# Nanobody variants against Thermoprotei cytidine deaminase

Target, cytidine deaminase from Thermoprotei: MKAISEKINLEKLLAIAKDIIKNSYSPYSHFPVAAVVKTKKGNIYTGVNIENASYGLSICAERVAIFKAVSEGDREIEILLVYTPTKQHIYPCGACRQVILEFNPNALVIIANKDGISKSARIKDLLPMSFSKRSLRSL

Starting binder, a nanobody (numbered sequentially, not by an antibody scheme): QVQLVESGGGLVRTGGSLRLSCAASGSISSDLLFKWYRQAPGLQREWIATISPDGDANYASSVEGRFTGSRENEETVYLYLNNLEPEDTAVYYCEVSDEFGKERYWGQGTQVTVSS

Predicted complex (target, then binder):
């Protein structure tokens, strides 16, 4: 029951990502990305990548979704799904990994592409030896 | 339109137990989440538990292991409060919402008071 429920939940998150991908603003890379966050409270927050001609001002889908959740006071990220309608396997960039890590080092990151869910990993395993709150305390 | 009624609050001694209930009426979807919050005097409302449509429950760390949520049916959930401490004194609220938080309904709350 539990294992079946978890599989159904992940496919539900993927369906949400597939629905919102049309809202991606990616005129420069032509690489649309959607992200779906599920929190411990059970809430879902969504984001798409939002590019800017000044590339330093672009914001990844993951950060849009996370910042929405945090702005609502909902900081315990449980699952983050990242989706692209391409054949590529995308992982969050280093900046996005650092942002995810800030709110839960055990957050489950789900990677999905055109062919469905392909990989999963805990965020701490994607950013080993990371700069964190513990790093600040030791300085 | 959805209406929620919490009940089961009261005065208990430290270490005591209570069962809270939340009953929903009106037009409710089977996909809604039931959530429990509490608010102590002078503090912000605190999330403490979510009971999913399939009956799975998640808890805030402050109550995990002491509180248990369960779902009786699509319209009624319980929250079992065990090993109560004075710090658990609060008004307990039930919320029903979709998973996007767009349509939220709140009950009036039920008072729980834990005496030493």
């Amino acid at each position: 029951m539990k294992a079946i429920s978890e599989k159904i939940n992940l496919e539900k998150l993927l369906a949400i990502a597939k629905d919102i991908i049309k809202n991606s603003y990616s005129p420069y890379s032509h690489f649309p990305v959607a992200a779906v966050v599920k929190t411990k409270k059970g809430n879902i927050y969504t984001g798409v990548n939002i590019e800017n001609a000044s590339y330093g001002l672009s914001i990844c889908a993951e950060r849009v979704a996370i910042f929405k959740a945090v702005s609502e006071g909902d900081r315990e990220i449980e699952i983050l799904l990242v989706y692209t309608p391409t054949k590529q396997h995308i992982y969050p960039c280093g900046a996005c990994r650092q942002v995810i890590l800030e709110f839960n080092p055990n957050a489950l990151v789900i990677i999905a592409n055109k062919d469905g869910i392909s990989k999963s990993a805990r965020i701490k395993d994607l950013l080993p030896m990371s700069f964190s709150k513990r790093s600040l305390r030791s300085l | 339109q959805v209406q929620l009624v919490e009940s089961g609050g009261g005065l208990v001694r430290t270490g005591g137990s209570l069962r809270l209930s939340c009953a929903a009426s009106g037009s409710i979807s089977s996909d809604l989440l039931f959530k429990w919050y509490r608010q102590a005097p002078g503090l912000q409302r605190e999330w403490i538990a979510t009971i999913s449509p399939d009956g799975d429950a998640n808890y805030a760390s402050s109550v995990e292991g002491r509180f248990t949520g369960s779902r009786e049916n699509e319209e009624t959930v319980y929250l079992y409060l065990n090993n109560l401490e004075p710090e658990d004194t609060a008004v307990y609220y039930c919320e029903v919402s979709d998973e996007f938080g767009k349509e939220r309904y709140w009950g009036q709350g039920t008072q729980v008071t834990v005496s030493s």

All structures and outcomes here are computed predictions, not experimental measurements.

Variant 1. The binder's Thr50, in CDR2, is swapped to Trp. In the starting design, which is the first reference, the threonine lies against Lys41 in a target loop and hydrogen bonds to its backbone. Predicted binding is far down on the reference. The variant settles into no reliable pose, so its contacts are unknown. Tryptophan lacks the hydroxyl and is much larger, so it probably cannot sit as close to the loop.

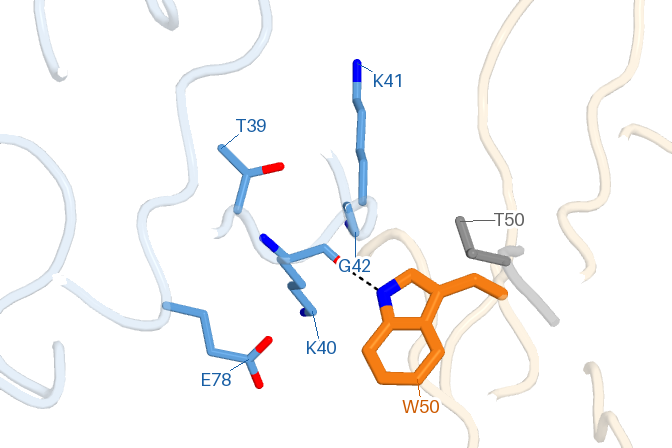
Thr50 to Trp near the target's Thr39, Lys40, Lys41, Gly42 and Glu78, with the old side chain gray, the new one orange and target residues blue. These views use one predicted model apiece and draw its polar contacts as dashes; only those that persist from model to model count as bonds in the text.

Variant 2. Tyr59 to Arg changes a CDR2 residue whose backbone hydrogen bonds to the target's Lys40. Given this swap, the binder will likely bind about as well as before, and the reference stays. Arg59 makes the same bond. A main-chain contact needs no particular side chain, which may be why arginine is tolerated.

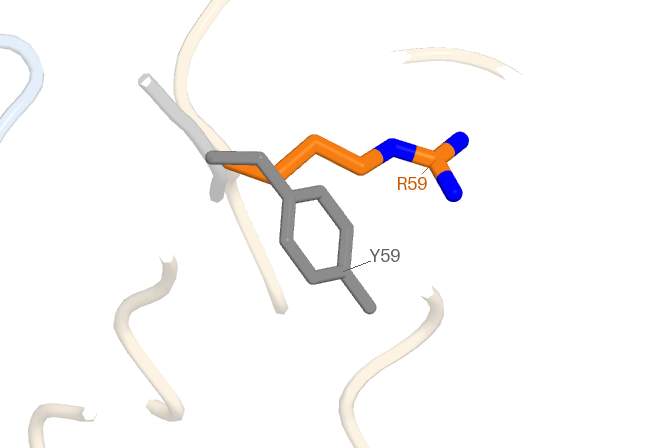
Tyr59 to Arg, with no target residue near enough to draw.

Variant 3. Asn58 to Asp alters the neighboring CDR2 position, where the asparagine hydrogen bonds to the backbone of the target's Lys40. Binding is expected to decrease sharply relative to the reference. No dependable placement on the target emerges. Aspartate has nearly the same shape but cannot donate a hydrogen bond from its side chain, and its charge may also be repelled by the target's nearby Glu78.

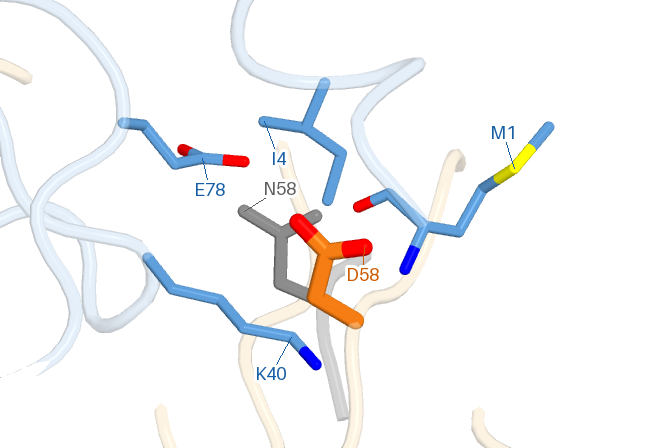
Asn58 to Asp, with the target's Met1, Ile4, Lys40 and Glu78.

Variant 4. Arg104 to Lys keeps a positive charge at a CDR3 position that has no lasting contact with the target. The model expects binding to fall steeply. The complex cannot be modelled with confidence, and the contacts do not explain why. Arginine might help hold CDR3 in shape, but that is conjecture.

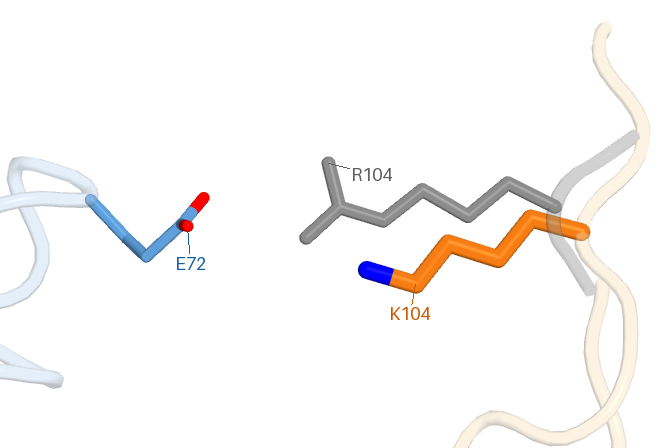
Arg104 to Lys, overlaid on the reference pose, with the target's Glu72.

Variant 5. Phe100 to Asn replaces a CDR3 ring that rests on two target isoleucines, Ile16 in a helix and Ile44 in a strand. This binder is predicted to bind far more weakly than the reference. It finds no convincing pose. The isoleucines form a hydrophobic patch that a small, polar amide would cover poorly, which suggests that the ring is an anchor.

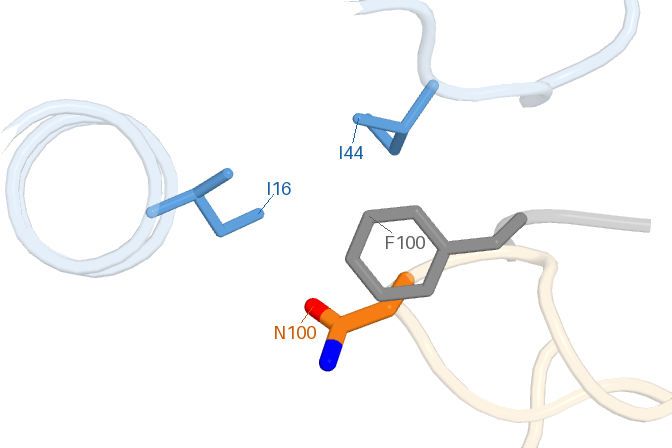
Phe100 to Asn, with the target's Ile16 and Ile44.

Variant 6. Tyr59 to Glu puts an acid at the CDR2 position whose backbone bonds to the target's Lys40. Computed binding is far below the reference, and the binder's placement becomes uncertain. The contacts offer no explanation, since glutamate has the same backbone and arginine is accepted here. Negative charge may be unwelcome at this position despite the nearby lysine.

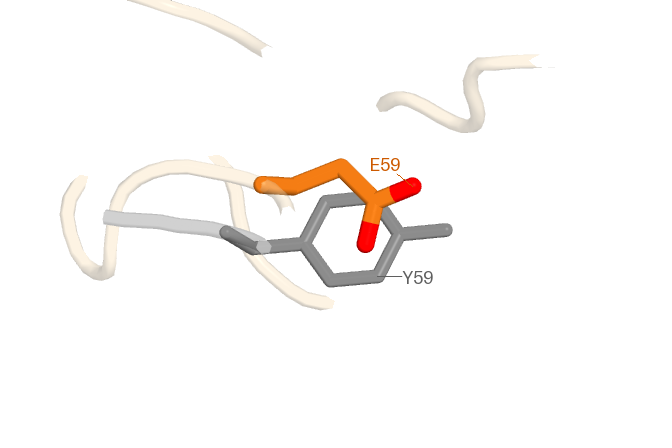
Tyr59 to Glu, with no target residue in drawing range.

Variant 7. Thr50 to Ile changes the CDR2 residue that touches the target's Lys41 and bonds to its backbone. With isoleucine, the binder will likely bind much worse. There is no trustworthy pose to inspect. Isoleucine is branched like threonine, but somewhat larger and without the hydroxyl. Together with the tryptophan result, this suggests that the site needs a small hydrogen-bonding side chain, though size and polarity cannot be separated.

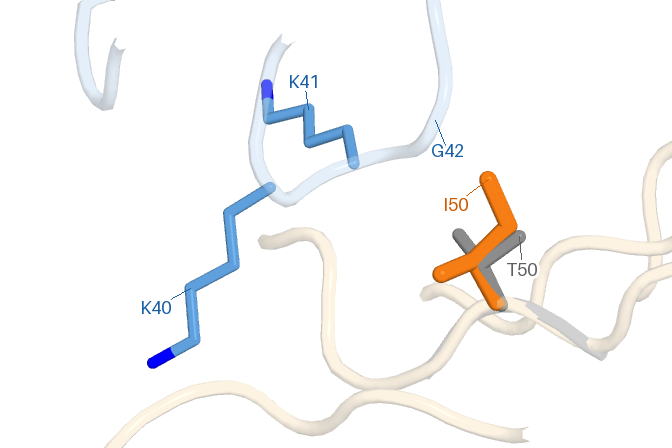
Thr50 to Ile, overlaid on the reference pose, with the target's Lys40, Lys41 and Gly42.

Variant 8. Glu99 to Phe alters a CDR3 residue with several roles: it forms a salt bridge with the target's Lys12, leans on Ile44 and shares a main-chain hydrogen bond with that isoleucine. Binding is expected to decrease greatly. The variant has no well-defined position on the target. A purely nonpolar ring offers Lys12 no polar partner, which may contribute, but without a pose the cause is uncertain.

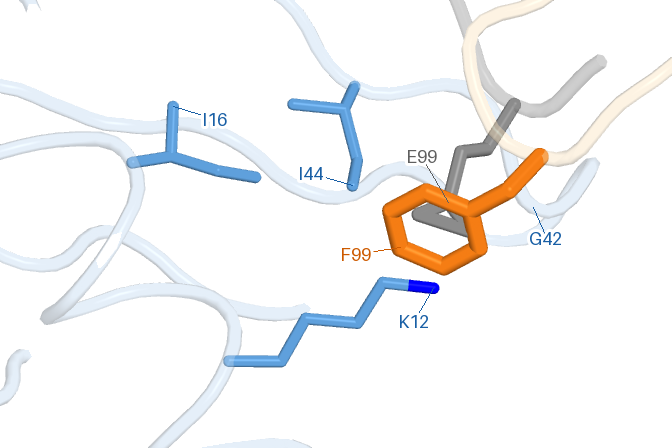
Glu99 to Phe, overlaid on the reference pose, with the target's Lys12, Ile16, Gly42 and Ile44.

Variant 9. Leu32 to Met exchanges one hydrophobic side chain for another in CDR1, where the leucine makes no persistent contact with the target. The model expects binding to rise, and this variant becomes the reference. Met32 makes no persistent contact either, so the interface does not account for the gain. The more flexible methionine may help settle the binder's own loops, including the adjacent Leu33, which lies on the target's Gly42.

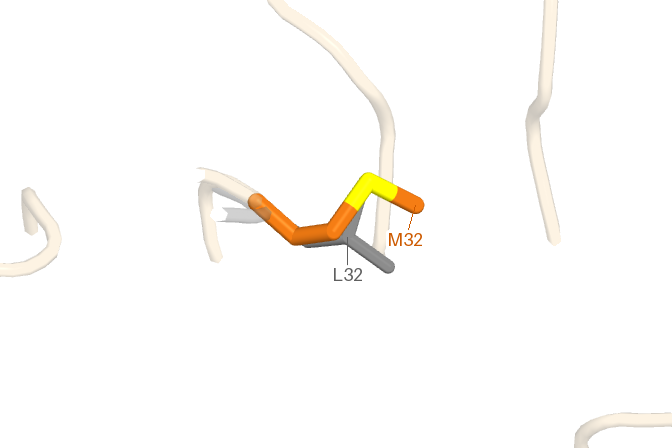
Leu32 to Met, with no target residue close enough to show.

Variant 10. Glu99 to Tyr, made with Met32 in place, replaces the CDR3 glutamate that pairs with the target's Lys12 and contacts Ile44. This binder is predicted to bind about as strongly as the reference, and the swap is not kept. Tyr99 preserves the main-chain bond to Ile44 and lies against both Lys12 and Ile44, while the binder's Asp31 picks up a salt bridge with Lys12. These contacts plausibly make up for the lost glutamate. The contrast with phenylalanine could reflect the hydroxyl, but the two variants also differ at position 32.

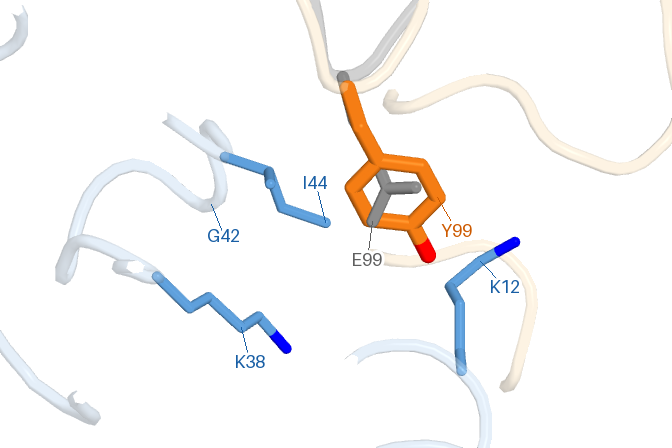
Glu99 to Tyr, with the target's Lys12, Lys38, Gly42 and Ile44.

Variant 11. Ala57 to Val enlarges a CDR2 residue that has no regular contact with the target. Predicted binding is essentially flat, so alanine stays. Valine does not engage the target either, and its extra bulk probably has nothing there to fill or disturb.

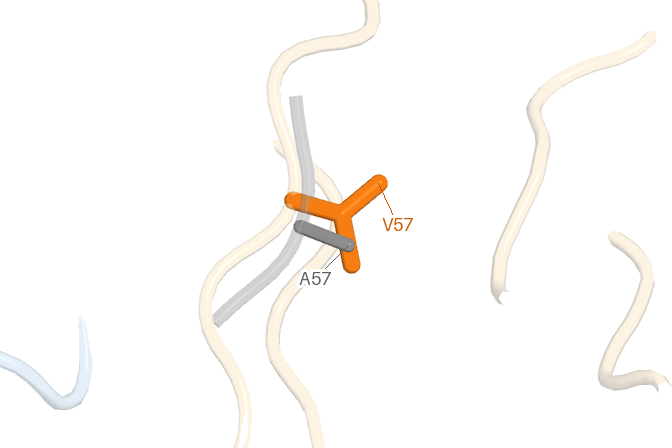
Ala57 to Val, with no target residue near enough to appear.

Variant 12. Glu99 to Asp shortens the CDR3 side chain that reaches the target's Lys12 and rests on Ile44. With this swap the binder will likely bind far worse than the reference. No credible pose is found. Charge alone is evidently insufficient: the shorter acid may fall short of Lys12 and hold its charge uncomfortably near the hydrophobic Ile44 and the paired backbones.

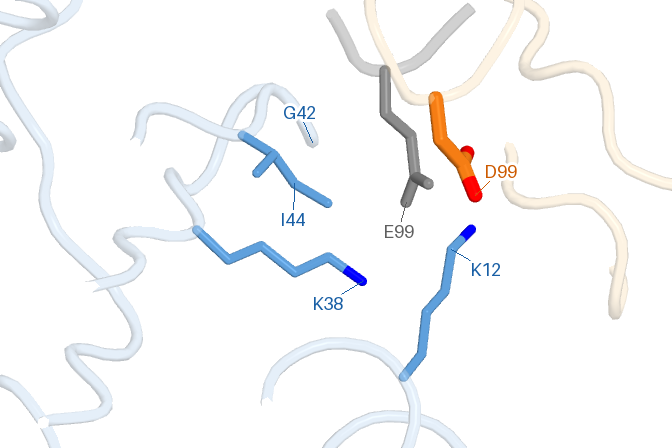
Glu99 to Asp, overlaid on the reference pose, with the target's Lys12, Lys38, Gly42 and Ile44.

Variant 13. Glu99 to Gly removes the side chain that contacts the target's Lys12 and Ile44. Binding is expected to decrease relative to the reference, though less drastically than with aspartate. Gly99 retains the main-chain bond to Ile44 but loses the salt bridge and the side-chain packing. The backbone pairing seems able to survive alone, with a well-fitting side chain adding to it and a poorly fitting one costing more than none at all.

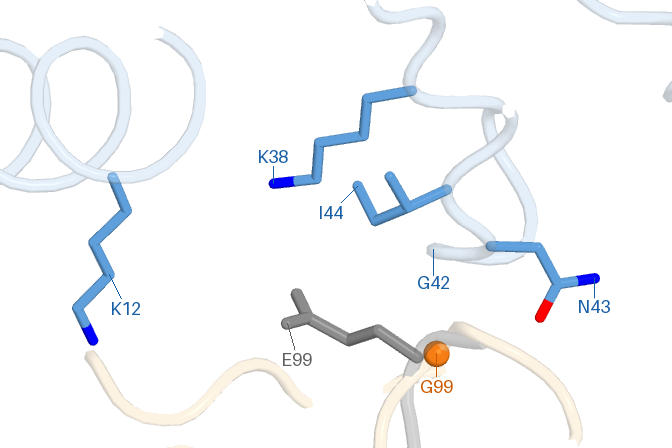
Glu99 to Gly, with the target's Lys12, Lys38, Gly42, Asn43 and Ile44.

Variant 14. Ser52 to Tyr puts a large ring in CDR2, where the serine has no consistent contact with the target. The model expects binding to rise, and the variant becomes the new reference, with Met32 retained. Tyr52 nestles against the target's Glu6 and Lys7 in a loop and Lys38 in a strand, and the binder's Asn58 gains a hydrogen bond to the target's Glu78. The ring probably fills space that serine leaves empty. Tyrosine suits such a charged surface because its face can lie along the carbon stems of long side chains while its hydroxyl tolerates polar surroundings.

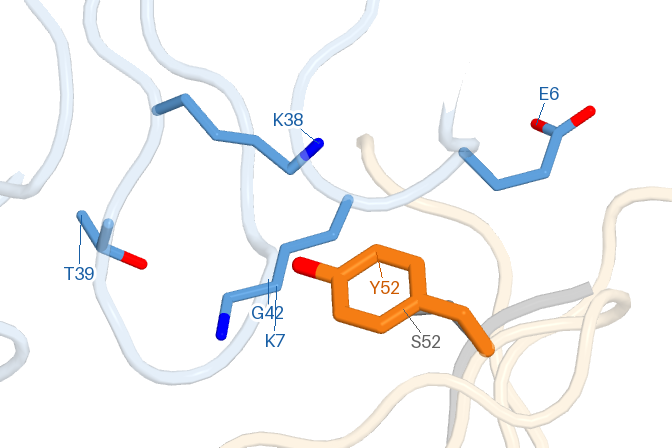
Ser52 to Tyr, with the target's Glu6, Lys7, Lys38, Thr39 and Gly42.

Variant 15. Tyr59 to Phe removes the hydroxyl from the CDR2 residue whose backbone bonds to the target's Lys40. This binder is predicted to bind about as strongly as the reference, so tyrosine stays. Phe59 keeps the backbone bond, and a salt bridge appears between the binder's Glu64 and Lys40 without any clear benefit. The hydroxyl seems dispensable, as fits a main-chain contact.

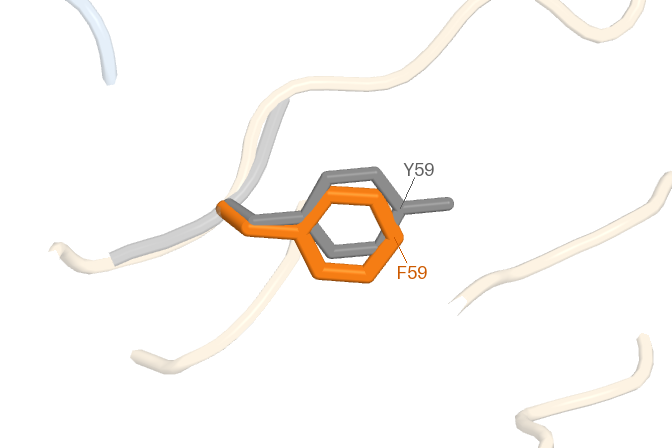
Tyr59 to Phe, with no target residue within drawing distance.

The best design overall is variant 14, which carries Leu32 to Met and Ser52 to Tyr. It is predicted to bind far better than the starting design, although its modelled interface is only moderately confident.

Final sequence: QVQLVESGGGLVRTGGSLRLSCAASGSISSDMLFKWYRQAPGLQREWIATIYPDGDANYASSVEGRFTGSRENEETVYLYLNNLEPEDTAVYYCEVSDEFGKERYWGQGTQVTVSS

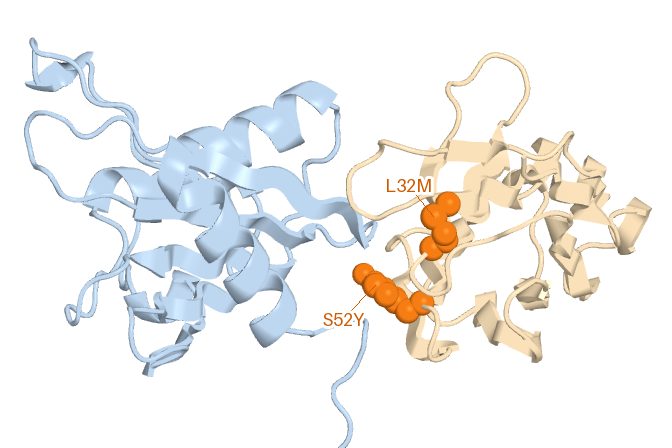
The final complex, with the target pale blue, the binder pale orange and the changed side chains, Met32 and Tyr52, as orange spheres.

The predictions favor a binder that grips the target's Lys40 to Ile44 stretch from both ends. In CDR3, they favor the hydrophobic ring of Phe100 over the target's Ile16 and Ile44. Position 99 needs a long side chain with a polar end: glutamate, which in the final model pairs with both Lys12 and Lys38, or tyrosine. The binder's Leu33, Lys35 and Trp47 also contact this stretch but are untested.

In CDR2, the predictions favor small, polar Thr50 and neutral Asn58 against the backbone of the target's Lys40 and Lys41, and Tyr52 against its Glu6, Lys7 and Lys38. Position 59 works through its backbone and accepts tyrosine, phenylalanine or arginine. Away from direct contact, methionine is preferred to leucine at 32 and arginine to lysine at 104, both for unclear reasons.

The swaps to avoid, on these predictions, are larger nonpolar residues at 50, acids at 58 or 59, a small polar residue at 100, and aspartate, glycine or phenylalanine at 99. Although the target's site is rich in lysine, fit and hydrogen bonding appear to matter more than added negative charge.